Reading a nanobody's interface with a DUF4249 family protein

The surface this nanobody covers on its target, a DUF4249 family protein from Flavobacteriales, combines strands, loops and a short helical stretch. Structures and binding changes all come from computer modelling, with nothing measured at the bench.

Target sequence: MNCNYIKNITTLGLALGVFTLTSCEPDDICLAEEAPFVTLKMYYPNSDTDLEDTIFYKAYVNDTLLIESGSNEKDLTVLNLPILTTENRTIKYILEQGSTYKTKFINGNDTVVTTHQAPQDIIYVNYQIDNKYNSKACGFGVFFKDATFTTSNNWIQNLEIVNTTIDDATSTNLNIFAEPRSY

Starting nanobody: QVQLVESGGGSVQPGESLRLSCQASGRSSIFLLMAWYRQAPGKQRELVARIVVFNPPRYGDSAWGRFTISRDNTRNTVYLQMTSLNVEDTAVYYCNGFTGSGSKKDPSPYYWGRGTQVTVSS

Computed backbone of the complex, before any changes:
């Protein structure tokens, strides 16, 4: 265990607790943040207020479904999307805002069933491959750079590209701006 | 709530095999990364093996060639097949998982199991 003793005494001088800063964390843990994911953070339009919503996704390569989110993805503010090396250097995500549901109206002998389709958007990601040394614990890996992103702008009002390097989950690649689903 | 539960630990003799498993209990979350770590007495926790969706498995130096990580994509379950065990493999083995779905309450959705003891003694 490597322990880096904090030597910045001037920062601690205003606090009476000079002894607080020895944190001995393992320096050889390879965590998800040292693996490449497309990281999205969600906001209300024209705001820095987090959007909390139920978001499901499906990831496709060449029209083949590779993976989809689980059934219980409530109150999300951040989404990390899986990415892989493909021959055409493209991956497609379909993002759904909530679930499709039906309502029924009965008036005498008339029955009207209305289907309320979950809004969908497509995000296309195109990228270049970046083979590099990542960290001591993770070693060399395949990462992604010079990424471009497009969206179909159905429920996503705006997509802001923050970072085109896809090499960890600690920084956001995309900010997406949307209203909560209207029911 | 999501919990990772390890099983399959125990005491064996050198040269024997064990199979560890780690299963998510509770919700049906998808794990994008699952891993095994271990910590021997007086040592740092170290990566044994990890598997990220759509990526080949990665192994720590101590596990390479002897251990195999695999996962059941439909059950959020990860396995560690350990063979040719020796006394230096004695440790608590921890399961680790990352779902990638962050909320305001839990913006960094990492999960750790409580660990399972593996003891190799002659």
């Amino acid at each position: 265990m490597n322990c880096n003793y904090i030597k910045n005494i001037t920062t601690l001088g205003l606090a009476l607790g000079v002894f607080t800063l020895t944190s001995c964390e393992p320096d050889d843990i390879c965590l998800a943040e040292e693996a490449p994911f497309v990281t999205l953070k969600m906001y209300y339009p024209n705001s820095d207020t987090d959007l909390e919503d139920t978001i499901f996704y499906k990831a496709y390569v060449n029209d083949t479904l590779l993976i989809e989110s689980g059934s219980n993805e409530k109150d999300l503010t951040v989404l990390n999307l899986p990415i892989l090396t493909t021959e055409n250097r493209t991956i497609k995500y379909i993002l759904e805002q909530g679930s499709t549901y039906k309502t029924k109206f009965i008036n005498g002998n008339d029955t009207v069933v209305t289907t309320h389709q979950a809004p969908q958007d497509i995000i296309y990601v195109n990228y270049q491959i970046d083979n590099k040394y990542n960290s001591k614990a993770c070693g060399f890996g395949v990462f992604f750079k010079d990424a471009t992103f497009t969206t179909s702008n159905n429920w996503i009002q705006n997509l802001e590209i923050v970072n085109t390097t896809i090499d960890d989950a600690t920084s956001t690649n995309l900010n997406i701006f949307a209203e909560p689903r209207s029911y | 709530q999501v919990q990772l539960v390890e099983s399959g630990g125990g005491s064996v003799q050198p040269g024997e095999s064990l199979r560890l498993s780690c299963q998510a209990s509770g919700r049906s979350s998808i794990f994008l990364l699952m891993a095994w770590y271990r910590q021997a007495p007086g040592k740092q926790r170290e990566l044994v093996a990890r598997i990220v969706v759509f990526n080949p498995p990665r192994y720590g130096d101590s596990a390479w060639g002897r251990f195999t990580i695999s996962r059941d994509n439909t059950r959020n379950t990860v396995y560690l097949q350990m063979t040719s065990l020796n006394v230096e493999d004695t440790a608590v083995y921890y399961c680790n998982g990352f779902t990638g779905s962050g909320s305001k309450k839990d913006p960094s959705p990492y999960y750790w199991g409580r660990g399972t003891q593996v003891t190799v003694s002659s």

Numbering runs sequentially along each chain, without an antibody scheme. Substitutions are always in the nanobody, and each step is compared with the parent sequence, the best design so far.

Q: Does predicted binding get better or worse with L33Y+F54M+N55S+F98Y?

A: Much worse, most likely. In the parent, CDR1's L33 and CDR3's F98 touch target A32, while CDR2's F54 lies against target L66, I67, P82 and L84. The variant has no reliable pose, so no single substitution can be blamed.

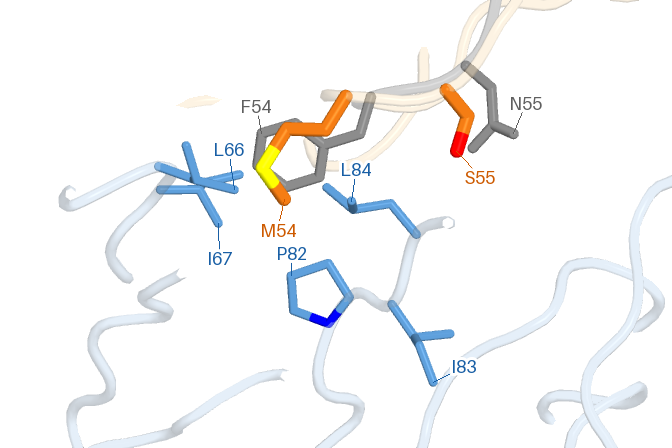
F54M+N55S near target L66, I67, P82, I83 and L84, with old side chains gray, new ones orange and target residues blue. Here and below, any dashes link polar atoms that lie close in one sampled model; only those that persist from model to model count as bonds in the text.

Q: Is predicted binding increased, decreased or unchanged by I30V+F54Y+N55R+K104T?

A: Decreased. Y54 and R55 hydrogen-bond to the target backbone, but position 54 loses target I67 and P82, and T104 gives up the salt bridge to target E52. The new polar contacts may not repay these losses.

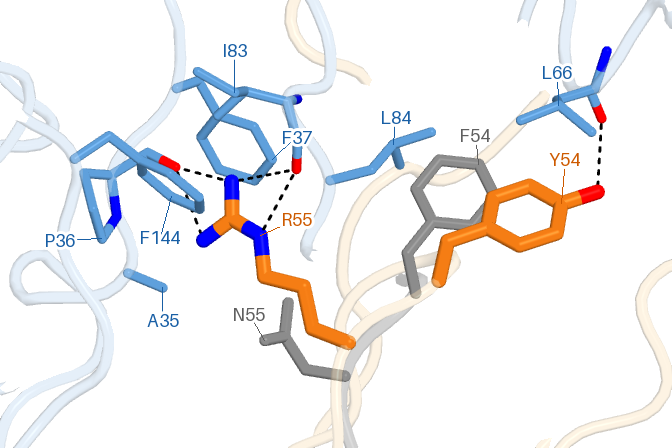
F54Y+N55R near target P36, L66, I83, L84 and F144.

Q: Does S28G+L32Y+R58W+N96K gain or lose predicted affinity?

A: It loses heavily, and no dependable pose emerges. The parent's S28 hydrogen-bonds to target S71, L32 sits against target F37, N80 and P82, and R58 bonds to the target backbone at C138 and F140. Any of these could be disrupted.

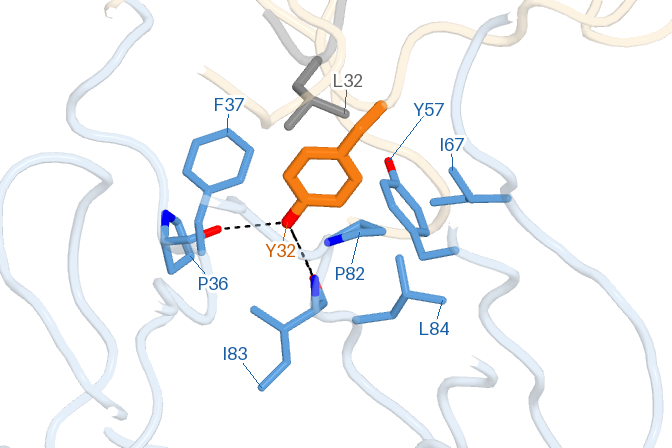
L32Y near target F37, Y57 and P82.

Q: Is I30R+V53P+N96G+Y110L a predicted improvement or a regression?

A: A large regression, with a different pose. R30 lies along target L66 to E68, P53 loses target P82, and L110 meets target N72 instead of A32 and E33. With the whole binder repositioned, individual effects are unclear.

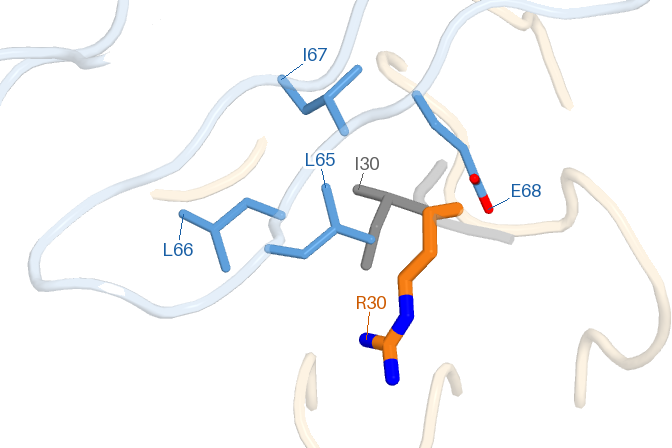
I30R near target L65 to E68, with the old binder overlaid on the new pose.

Q: If we introduce R50I+F54L, should we expect the binder to improve?

A: Yes, improvement is expected, and this becomes the parent sequence. Both CDR2 positions lose contacts: I50 leaves target C30, and L54 keeps only target L84. Meanwhile the binder's Y37, N55 and R58 find backbone hydrogen bonds at target A32, I83 and E34, with R58 leaving its earlier partners. Smaller side chains may let the loop settle differently, but neither substitution is tested alone.

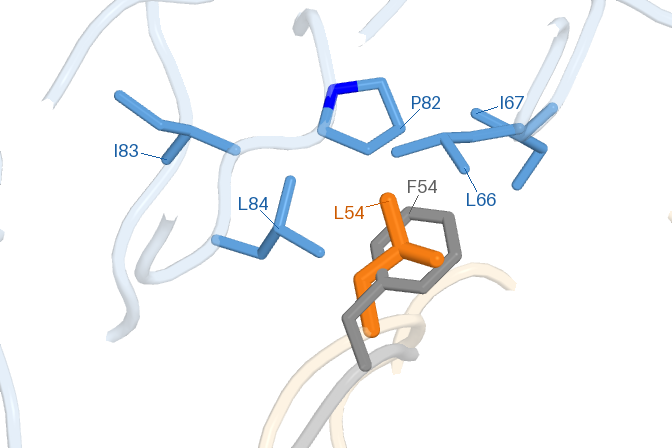
F54L near target L66, I67, P82, I83 and L84.

Q: Is L33D likely to make binding worse or better?

A: Far worse, with no trustworthy pose. L33 in CDR1 rests against target A32 and F37. Aspartate probably pays heavily to bury its charge against these nonpolar partners.

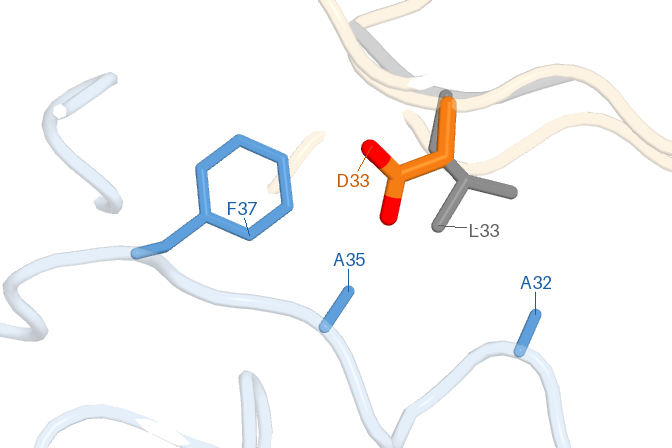
L33D overlaid on the earlier pose, near target A32, A35 and F37.

Q: How would you classify the predicted effect of R58F+Y59W on binding?

A: Sharply decreased; the binder cannot be placed reliably. In CDR2, R58 hydrogen-bonds to the backbone of target E34, and Y59 grazes target C138 and G139. Phenylalanine cannot donate that bond, though the larger tryptophan could also contribute.

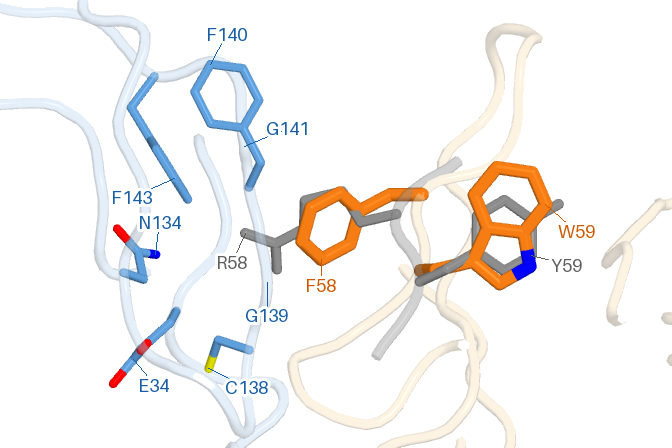
R58F+Y59W overlaid on the earlier pose, near target E34 and C138 to G141.

Q: Is F98N+Y110K predicted to gain or lose affinity?

A: It loses a great deal. In CDR3, K110 forms a salt bridge with target E33, but N98 abandons phenylalanine's packing against target F37, N80 and A169. An exposed charge pair plausibly cannot replace two aromatic contacts.

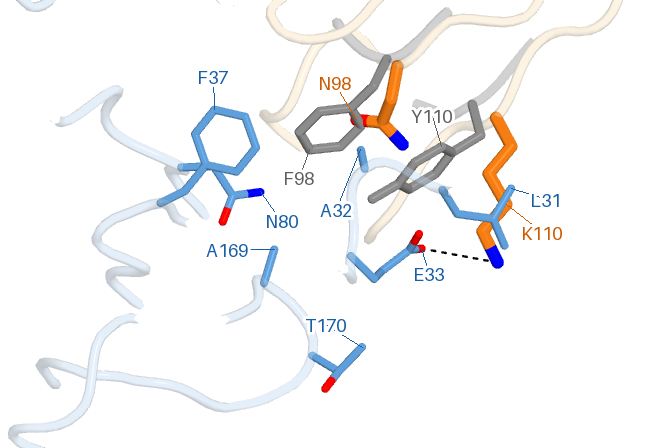
F98N+Y110K near target A32, E33, F37, N80 and A169.

Q: Does F98W model as an improvement or a regression?

A: A regression. Tryptophan keeps target F37, N80 and A169 and adds A32, yet the binder's N55 and R58 lose their hydrogen bonds. The larger ring may nudge the binder out of place.

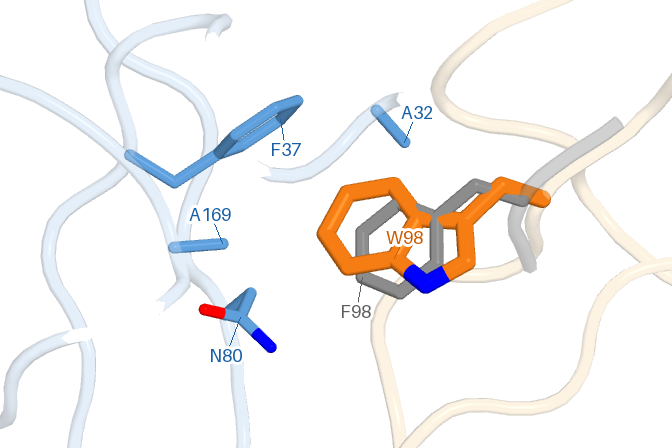
F98W near target A32, F37, N80 and A169.

Q: Should we expect G100F to improve binding?

A: No, expect a steep decline and no settled pose. G100 in CDR3 pairs backbone to backbone with target N80. So close an approach may leave no room for a phenyl ring.

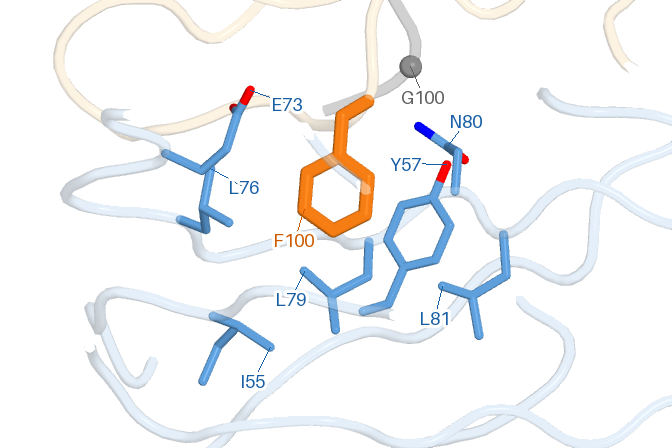
G100F near target Y57, E73, L76 and N80.

Q: Will predicted binding be worse or better with G100D?

A: Most likely neither, so the parent stays. Aspartate preserves the pairing with target N80 and hydrogen-bonds to target Y57, while contacts elsewhere come and go. The position evidently has room for a short, polar side chain.

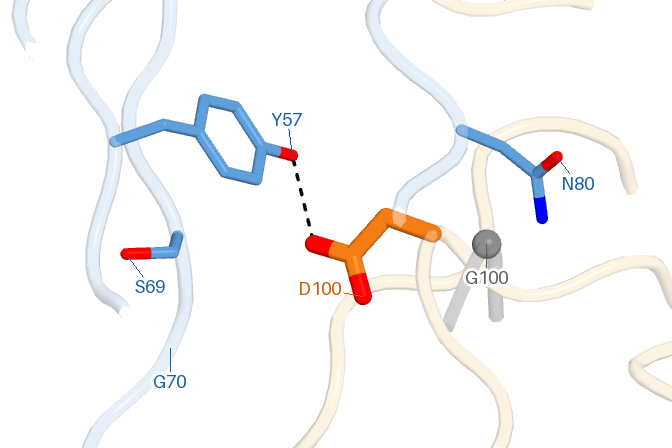
G100D near target Y57, S69, G70 and N80.

Q: Does L32Y+L54S+S103N+Y110E increase, decrease or preserve predicted binding?

A: It greatly decreases it, leaving no credible pose. The parent's L32 touches target F37 and P82, L54 touches target L84, and Y110 touches target A32 and E33. Serine offers less nonpolar surface and E110 could repel target E33, but the causes cannot be separated.

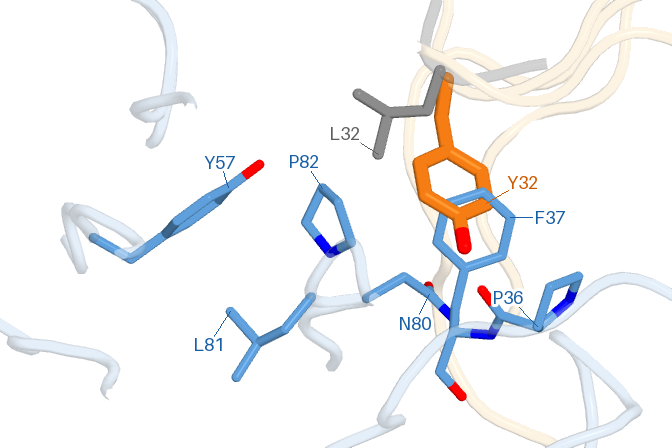
L32Y overlaid on the earlier pose, near target F37, N80 and P82.

Q: Does G102H gain or lose modelled affinity?

A: Neither, and it is not kept. Histidine retains this CDR3 position's backbone bonds to target T77 and V78 and adds packing on V78, while the binder's L32 loses target P82. The ring seems tolerated without net benefit.

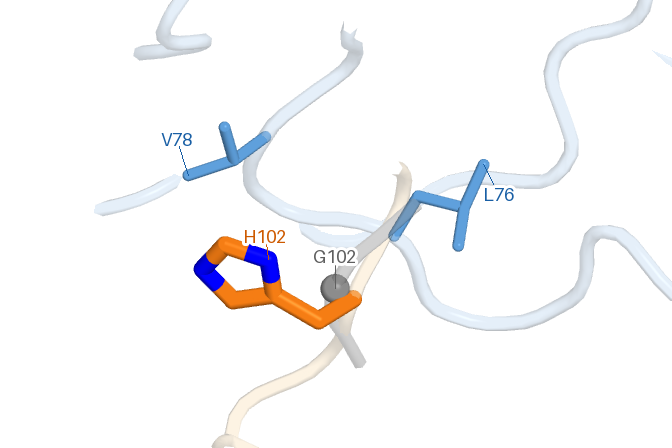
G102H near target L76 and V78.

Q: Is L32F+G100T expected to be an improvement or a regression?

A: A severe regression, without a reliable pose. Phenylalanine may crowd target F37 and P82, where L32 sits, or branched threonine may disturb the backbone pairing with target N80.

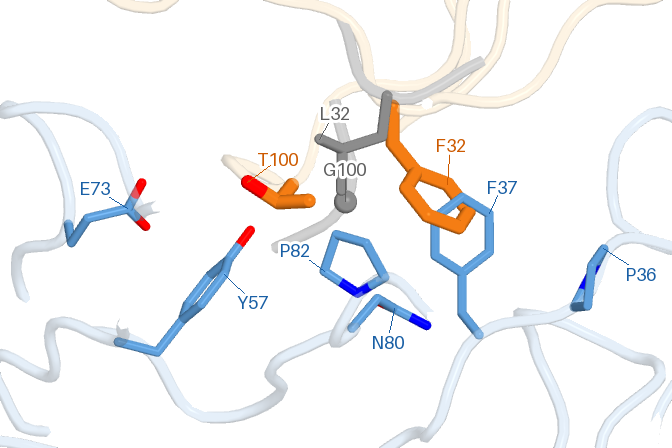
L32F+G100T overlaid on the earlier pose, near target F37, Y57, N80 and P82.

Q: Should R58Y be expected to improve the binder?

A: No, expect a large decline; no convincing pose is found. Arginine's flexible, charged side chain reaches the backbone of target E34, and a rigid ring probably cannot take its place. This fits the earlier variants with aromatics here.

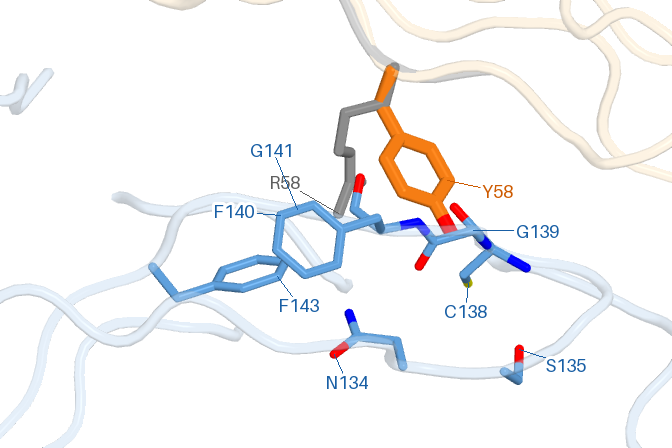
R58Y overlaid on the earlier pose, near target N134 and C138 to G141.

Q: Does G102S make predicted binding worse or better?

A: Better, most likely, and it becomes the parent sequence. Serine keeps the backbone pairing with target T77 and V78, adds a backbone bond to T77 and touches V78. The binder's R27 gains a salt bridge to target E73, though R58 loses its bond to target E34. A small side chain may steady the loop without histidine's bulk.

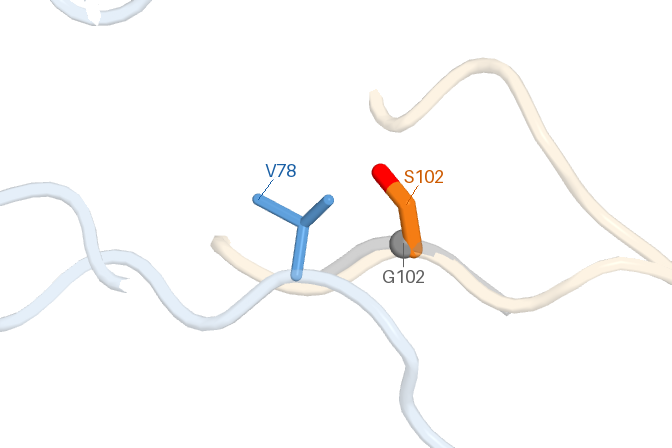
G102S beside target V78.

Q: Is predicted binding increased, decreased or unchanged with I50R+N55Q+S101V+S108N?

A: Increased, and all four carry forward. In CDR3, V101 trades serine's hydrogen bond to target E73 for packing there, and still touches target L76. Q55 keeps the bond to target I83, the restored R50 only brushes the target, and N108 makes no steady contact. Valine's preference for strands could help, but no variant isolates it.

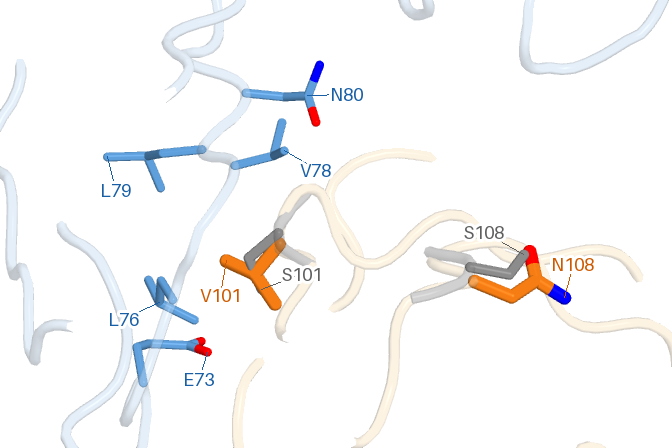
S101V+S108N near target E73, L76 and V78 to N80.

Q: Does S102A gain or lose predicted affinity?

A: Neither, so serine stays. Alanine makes the same contacts with target T77 and V78, suggesting that small size matters more here than the hydroxyl.

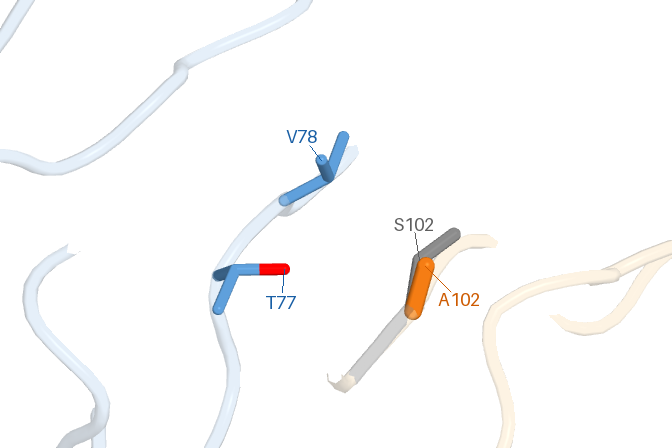
S102A near target T77 and V78.

The best design comes from step 17 and is predicted to bind far better than the start, with a confidently modelled interface. It carries F54L+N55Q+S101V+G102S+S108N.

Final nanobody: QVQLVESGGGSVQPGESLRLSCQASGRSSIFLLMAWYRQAPGKQRELVARIVVLQPPRYGDSAWGRFTISRDNTRNTVYLQMTSLNVEDTAVYYCNGFTGVSSKKDPNPYYWGRGTQVTVSS

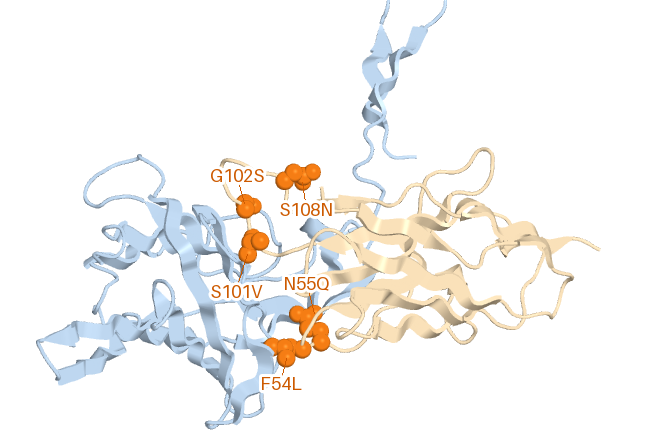
The final complex, with the target pale blue, the binder pale orange and side chains that differ from the start as orange spheres.

The predictions favor a binder whose CDR3 backbone pairs with the target's strand from T77 to N80. That suits glycine or aspartate at binder position 100 and serine or alanine at 102, with V101 against target L76 in the best design. Around target A32 and F37, they favor nonpolar side chains of the original size at L32, L33 and F98. The binder's V53 and L54 cover the hydrophobic patch of target L66, I67, P82 and L84.

At the edges, the favored design keeps R58 and Q55 bonding to the target backbone, R27 and K104 pairing with target E73 and E52, and Y110 against target A32 and E33, though most of these are not tested alone. The predictions argue against aspartate at binder position 33, aromatics at 58, tryptophan at 98 and phenylalanine at 100. Larger rings at 32 and replacements of Y110 also fare poorly, but appear only alongside other substitutions.